# Shaping a minibinder for a di-heme cytochrome c

The target was a class IC di-heme cytochrome c from Betaproteobacteria. Its binding site combined a largely hydrophobic helical patch with an adjoining serine-rich loop.

Target sequence: MIRRFVVAAAALFAVAAQAVEDQALMQRGEEQVMGKCFLCHGATGDSSSPLYPKLAGQNEAYLLKQLRNFKSGERESSDMRKIVADMDDNDMRAAAHYFSHQEPSRGKSAYGEMRAIGEQIYKQGNAAKGLTPCRECHGETGTGSDVLPRIAGQHTLYIETQLTLFEERKRTNDNALMQDIAKRLTTDEIRAVAEFLRAL

Starting binder, 77 residues: MKFEEFLDELIEVLDERGKEEAKEYVEDNKDEIFKDEDSPDLEVLEGMVDNLGDYLEKGGTPENAKEKAMEFLKEFV

Modelled complex:
């Protein structure tokens, strides 16, 4: 009986400590976002501008990796380099935690052939080109995992731009995986996939 | 009108009357405020208004909203 009470008390203390740490990280993240991020990405990461990616509901590990890679120069962006210059690792971890817990949104549904072509590429790839289905890494519904990004609901311009940058090796923080994928897509296929993903 | 007066009115319209009125205010006044060759696209300005509106709804202050808008827009004036 004493052993059961000691184990139960330790478990309740660990849960309470985890909740306090999570709340503190959320508060610090919100402070970072309201100070540095919101005007481009929105206060919840639900960017309404096609120039800036949606971050709401993005995988926490992916976000943290990108912030670190912007700061180190492994991912190039003059805008993001300015933002992360004054962020320490705890600031970056807090911002990633905050955005990853926000509710993602979908773009408008597109009718027609372009979305259907994009869906085919996403779900089945193209065996003749050696193109692996996107869903094998990014998931059935485009939610990604860990360091693999959520791409569901993302702005079409952002998807198109990033795939182009991977192909051209102007973005290189992908262990060459996305370069290999991007090289196997035409410009029209990239647009088609982006249209499918916007509504996903 | 001066840039700072534009921002004061924009934040006031946004805080008191909402995003749609603020977007109309921006569309009506942007050509007077921003020079042709460096003028931001209307879509960029409307995205800024949406984000400032959400910031105010989450309890941000009009004073800080103006400061951030000024910092964002200073390269265009």
């Amino acid at each position: 009986m004493i052993r059961r009470f000691v184990v139960a008390a330790a478990a309740l203390f660990a849960v309470a400590a985890q909740a306090v740490e999570d709340q503190a990280l959320m508060q610090r993240g919100e402070e970072q976002v309201m100070g540095k991020c919101f005007l481009c990405h929105g206060a919840t990461g639900d960017s309404s501008s096609p120039l800036y990616p949606k971050l709401a509901g993005q995988n926490e590990a992916y976000l943290l990796k990108q912030l670190r890679n912007f700061k180190s120069g492994e991912r190039e962006s003059s805008d993001m380099r300015k933002i992360v210059a004054d962020m320490d690792d705890n600031d970056m971890r807090a911002a990633a935690h905050y955005f990853s817990h926000q509710e993602p949104s979908r773009g408008k549904s597109a009718y027609g052939e372009m979305r259907a072509i994009g869906e085919q590429i996403y779900k089945q790839g193209n065996a003749a080109k050696g193109l692996t289905p996107c869903r094998e890494c990014h998931g059935e519904t485009g939610t990604g995992s860990d360091v693999l990004p959520r791409i569901a609901g993302q702005h079409t311009l952002y998807i198109e731009t990033q795939l182009t940058l991977f192909e051209e090796r102007k973005r290189t923080n992908d262990n060459a995986l996305m370069q290999d994928i991007a090289k196997r897509l035409t410009t029209d296929e990239i647009r088609a996939v982006a249209e499918f993903l916007r509504a996903l | 009108m001066k840039f700072e007066e534009f921002l004061d009115e924009l934040i006031e319209v946004l805080d008191e009357r909402g995003k749609e009125e603020a977007k109309e205010y921006v569309e009506d006044n942007k050509d007077e405020i921003f020079k042709d060759e460096d003028s931001p696209d209307l879509e960029v300005l409307e995205g800024m208004v949406d984000n400032l509106g959400d910031y105010l709804e989450k309890g941000g202050t009009p004073e800080n909203a103006k400061e951030k808008a000024m910092e964002f827009l200073k390269e265009f004036v």

Target Met34, Phe38, Leu39 and Cys40 lay in the helical patch, and the loop included Gly42, Ala43 and Ser48 through Tyr52. The binder met them with its third and fourth helices. Every structure and binding outcome here was predicted by computer, not measured. Each mutant was compared with the template, meaning the best design up to that point.

## 1. Glycine in place of Ala69

Binder Ala69, in helix 4, only grazed target Leu39. The predicted effect of glycine was that binding became neither stronger nor weaker, and the template was kept. The mutant could not be placed reliably on the target, so contacts offered no explanation.

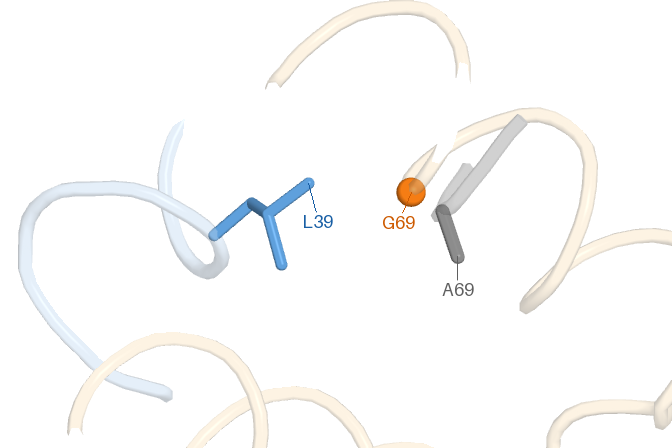
Glycine (orange) in place of binder Ala69 (gray), with target Leu39 (blue). Each close-up shows one of several predicted models, with close polar atoms joined by dashes; only those that persist from model to model count as bonds in the text.

## 2. Arginine in place of Lys68

Binder Lys68, in helix 4, lay against target Phe38 and hydrogen-bonded to the Gly35 backbone. As I read the prediction, arginine was a non-event for binding, so lysine stayed. Arginine kept the Phe38 contact but lost the hydrogen bond, while binder Asn64 gained one to the target's Met34 backbone, perhaps an even trade.

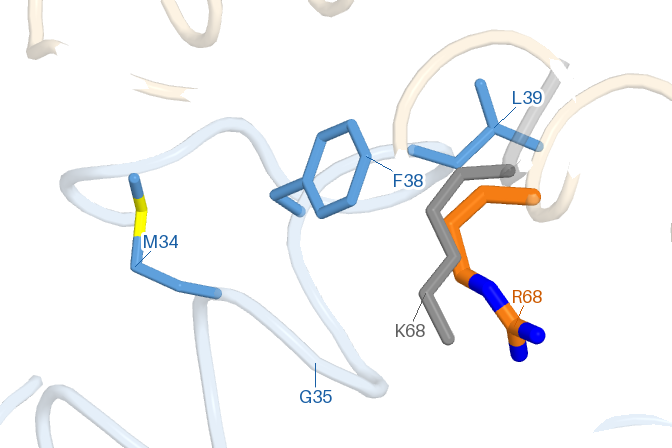
Arginine in place of Lys68, with target Met34, Gly35, Phe38 and Leu39.

## 3. Isoleucine in place of Val44

Binder Val44, in helix 3, rested against Leu51 in the target loop. In the calculations, isoleucine appeared neutral and was not adopted. It touched the same leucine, suggesting that its extra carbon found little more to cover.

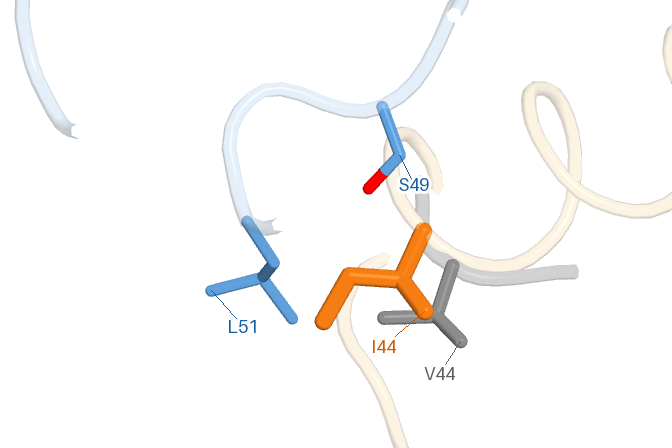
Isoleucine in place of Val44, with target Ser49 and Leu51.

## 4. Valine in place of Asn51

Binder Asn51, in helix 3, touched target Leu39 and Gly42 and hydrogen-bonded to the Leu39 backbone. The valine mutant's predicted affinity seemed lower than the template's, and it was dropped. No dependable arrangement of the complex emerged, but valine's side chain cannot form hydrogen bonds, a plausible cause.

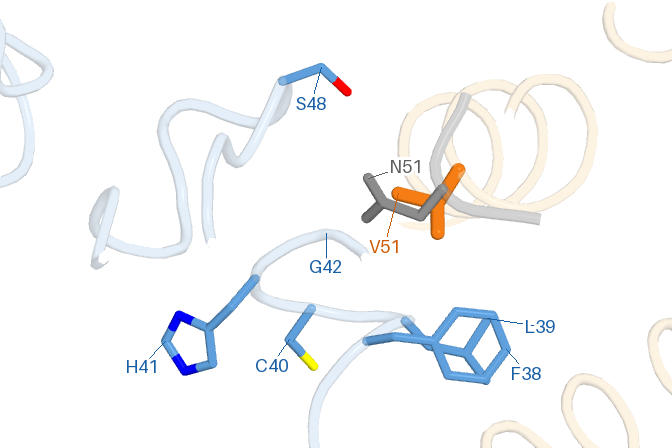
Valine in place of Asn51, with target Phe38 through Gly42 and Ser48.

## 5. Tyrosine in place of Asn51

Here the same asparagine, with its bond to the target's Leu39 backbone, gave way to an aromatic ring. According to the model, tyrosine probably impaired recognition of the target, so asparagine stayed. The binding geometry was again uncertain. Together with valine, this suggested that the position needed a compact polar group able to pair with backbone.

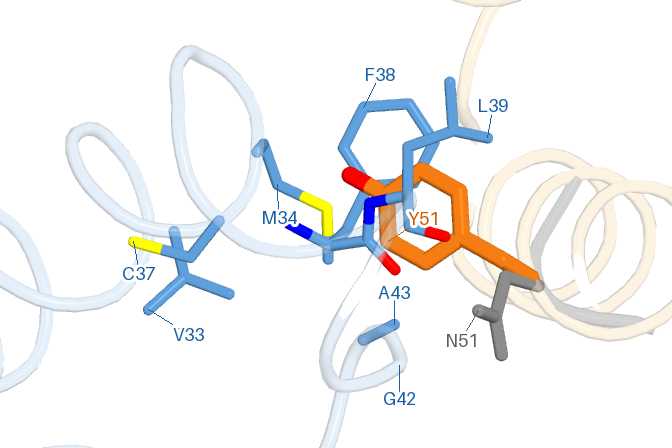
Tyrosine in place of Asn51, overlaid on the template's pose, with target residues including Met34, Phe38, Leu39 and Gly42.

## 6. Phenylalanine in place of Met48

Binder Met48, in helix 3, contacted target Leu39. After this substitution, the binder was predicted to bind much more tightly, and the mutant became the template.

Phe48 retained Leu39 and also reached target Cys40, Ser49 and Tyr52. Binder Asn51 gained hydrogen bonds to the target backbone at Cys40 and Ser48, and binder Val44 met target Pro50. The rigid ring probably filled the space between helix and loop, seating its neighbors better. That apparently outweighed losing binder Lys58's contact with target Ala43 and binder Lys68's bond to target Gly35.

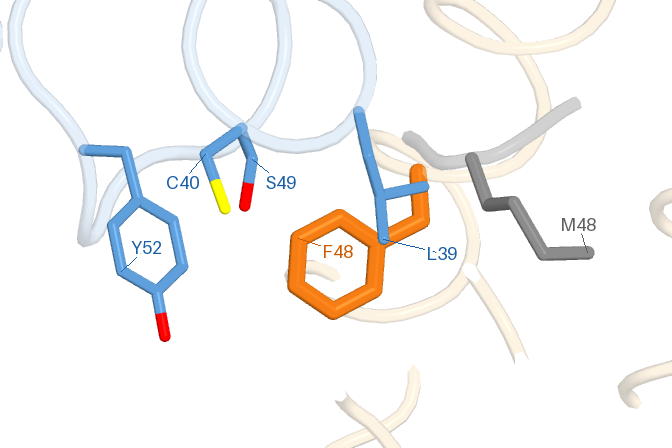
Phenylalanine in place of Met48, with target Leu39, Cys40, Ser49 and Tyr52.

## 7. Leucine in place of Lys58

In the new template, Lys58 of binder helix 3 touched target Met34 and formed a salt bridge with Glu30. The computed effect of leucine was weaker binding, so lysine stayed. Leucine merely brushed target Met34, Ala43 and Thr44. Binder Val44 lost target Pro50, although binder Lys68 regained its bond to target Gly35. Giving up a charge pair for so little hydrophobic contact may have been costly in this template.

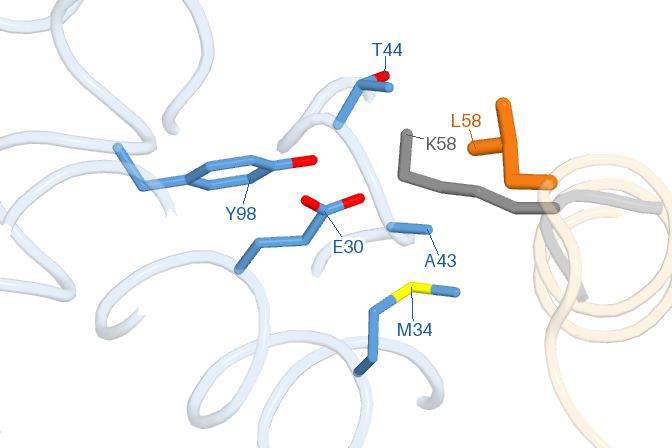
Leucine in place of Lys58, with target Glu30, Met34, Ala43, Thr44 and Tyr98.

## 8. Leucine in place of Ala69

Binder Ala69 still only skimmed target Leu39 from helix 4. To my eye, leucine was a large gain for predicted binding, and it joined Phe48 in the template.

Leu69 settled against Leu39. Binder Leu52 also reached target Phe38, and the binder's Val44 backbone hydrogen-bonded to target Ser49, while binder Asn51 lost its packing against Leu39. Leucine likely closed a hydrophobic gap that neither alanine nor glycine could span.

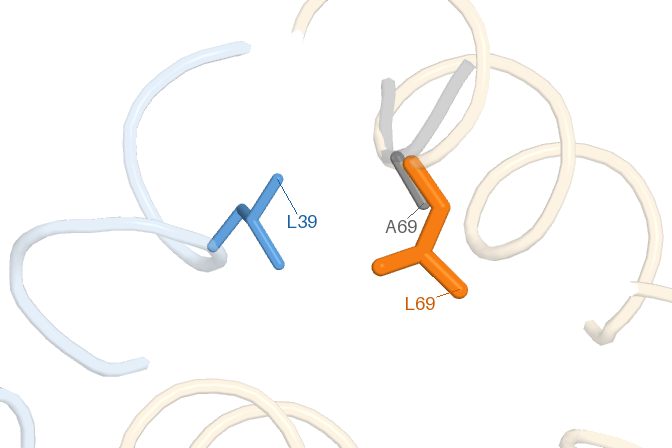
Leucine in place of Ala69, with target Leu39.

## 9. Leucine in place of Lys58, with Leu69 present

Binder Lys58 still touched target Met34 and paired with Glu30. This time leucine appeared neutral in the calculations, and the template was unchanged. As before, it made only glancing contact with target Met34, Ala43 and Thr44. Perhaps the packing around binder Leu69 made the salt bridge dispensable: a substitution's effect can depend on its background.

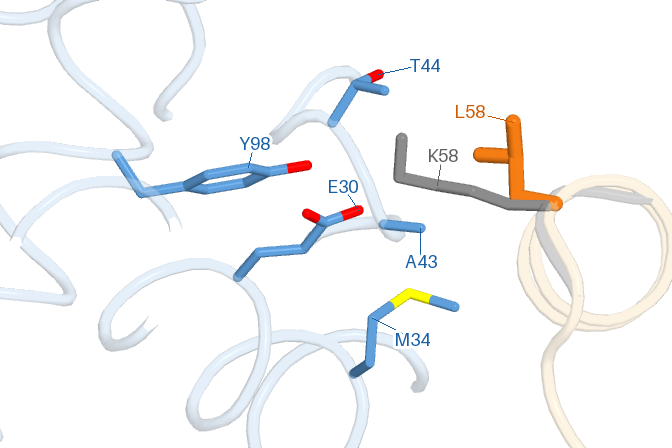
Leucine in place of Lys58, shown with target Glu30, Met34, Ala43, Thr44 and Tyr98.

## 10. Glutamate in place of Asp54

Binder Asp54, in helix 3, had no consistent contact with the target. The mutant's modelled affinity seemed about the same as the template's, so aspartate stayed. The longer glutamate hydrogen-bonded to target Thr44 and the Ala43 backbone, while binder Lys58 shifted its packing from target Glu30 to Ala43. Exposed hydrogen bonds compete with water, which may explain why these added little.

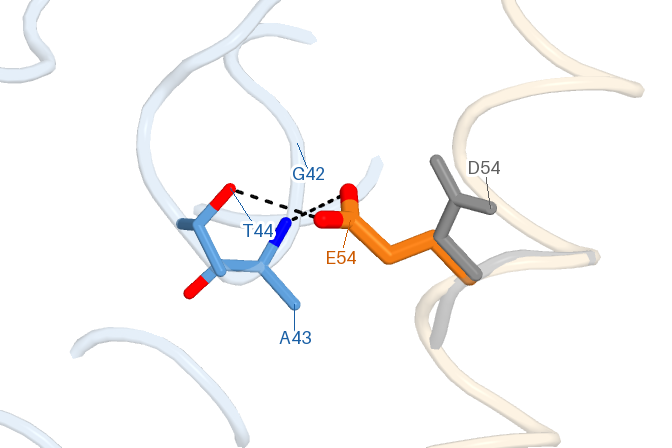
Glutamate in place of Asp54, with target Gly42, Ala43 and Thr44.

## 11. Lysine in place of Phe72

Binder Phe72, in helix 4, lay against target Leu39, Cys40 and Asp79. Per the model, lysine probably left recognition intact, and it was not carried forward. It kept Leu39 and Cys40, hydrogen-bonded to target Tyr52 and formed a salt bridge with Asp79. Its hydrocarbon stem and charged tip together apparently made up for the ring.

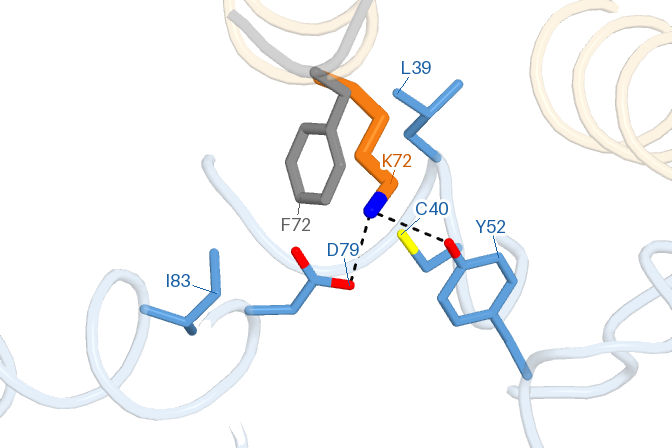
Lysine in place of Phe72, with target Leu39, Cys40, Tyr52, Asp79 and Ile83.

## 12. Serine in place of Thr61

Thr61, in a binder loop, made no lasting contact with the target. After the substitution, the binder was expected to bind as before, and threonine stayed. Serine also remained off the interface. Binder Val44 and Lys58 lost packing against target Pro50 and Glu30, respectively, at no evident cost.

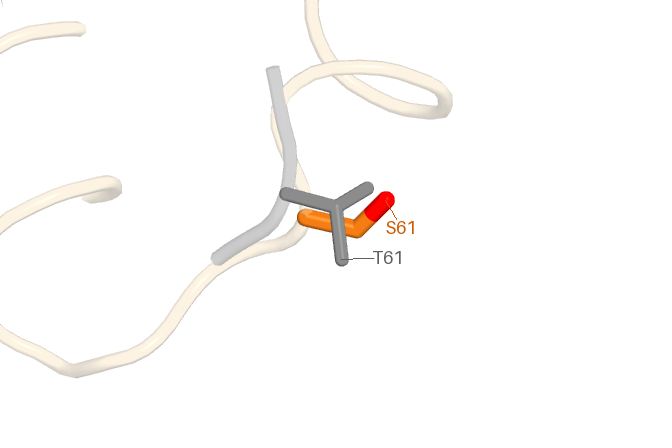
Serine in place of Thr61, with no target residue near enough to draw.

## 13. Leucine in place of Gly59

Gly59, in the loop after binder helix 3, lightly touched target Met34. The predicted effect of leucine was far weaker binding, and it was discarded. Leucine only grazed target Glu30 and Met34, and binder Tyr55 lost its hydrogen bond to the Met34 backbone. Glycine permits backbone angles that other residues resist, so replacing it may have distorted this turn.

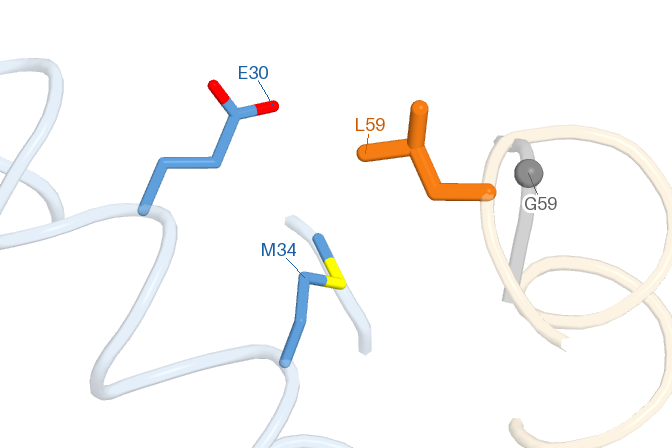
Leucine in place of Gly59, with target Glu30 and Met34.

## 14. Glutamine in place of Gly47

Binder Gly47, in helix 3, just brushed target Ser48 and Ser49. I read the prediction for glutamine as a large loss for binding, and glycine stayed.

Glutamine hydrogen-bonded to Ser49 and the Ser48 backbone, and some contacts formed elsewhere. However, binder Glu43 and Val44 both lost target Pro50, and Val44 lost its backbone bond to Ser49. The added bulk probably wedged this part of the helix away from the loop.

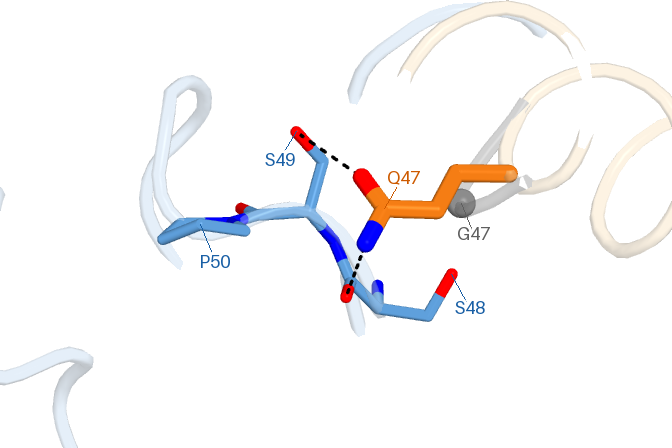
Glutamine in place of Gly47, with target Ser48, Ser49 and Pro50.

## 15. Lysine in place of Pro62

Binder Pro62, in helix 4, had no persistent partner on the target. In the model, lysine probably left recognition unchanged, and proline stayed. Lysine found no partner either, which likely explained the result, although target Leu39 exchanged packing with binder Leu52 for packing with binder Asn51.

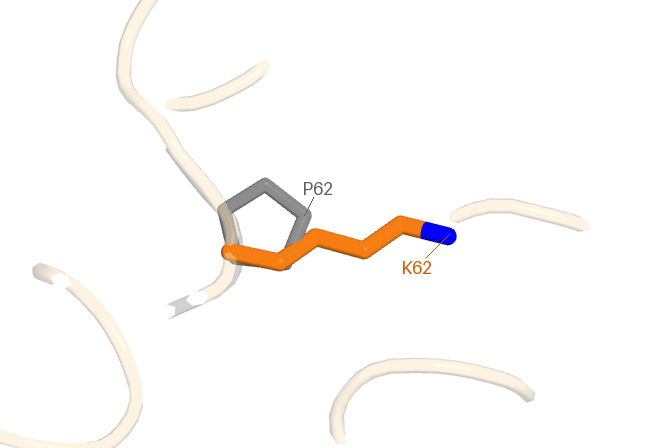
Lysine in place of Pro62, with no target residue close enough to show.

## The resulting design and what the target favored

The best design carried phenylalanine in place of Met48 and leucine in place of Ala69. It was predicted to bind far better than the starting binder, with a confidently modelled interface.

Final sequence: MKFEEFLDELIEVLDERGKEEAKEYVEDNKDEIFKDEDSPDLEVLEGFVDNLGDYLEKGGTPENAKEKLMEFLKEFV

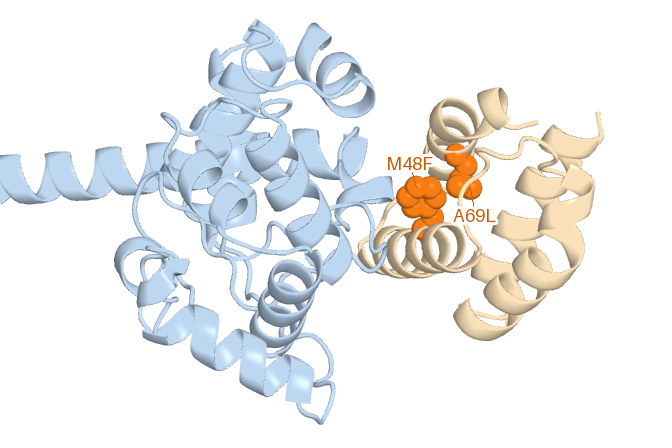
The final complex, with the target pale blue, the binder pale orange and the substituted side chains as orange spheres.

The predictions favored hydrophobic enclosure of target Leu39, with an aromatic ring at binder position 48 reaching into the loop and leucine at 69. They also favored asparagine at 51, bonded to the target backbone, over valine or tyrosine. Binder Leu52 and Tyr55 covered the neighboring surface at target Phe38 and Met34, though neither was varied.

The binder's margins were more permissive, accepting valine or isoleucine at 44, lysine or arginine at 68, and phenylalanine or lysine at 72. Lysine was the safer choice at 58, and the substitutions at 54, 61 and 62 offered no predicted gain. The predictions argued most strongly against bulky replacements for binder Gly47 and Gly59, even when, as at 47, the new side chain made hydrogen bonds of its own.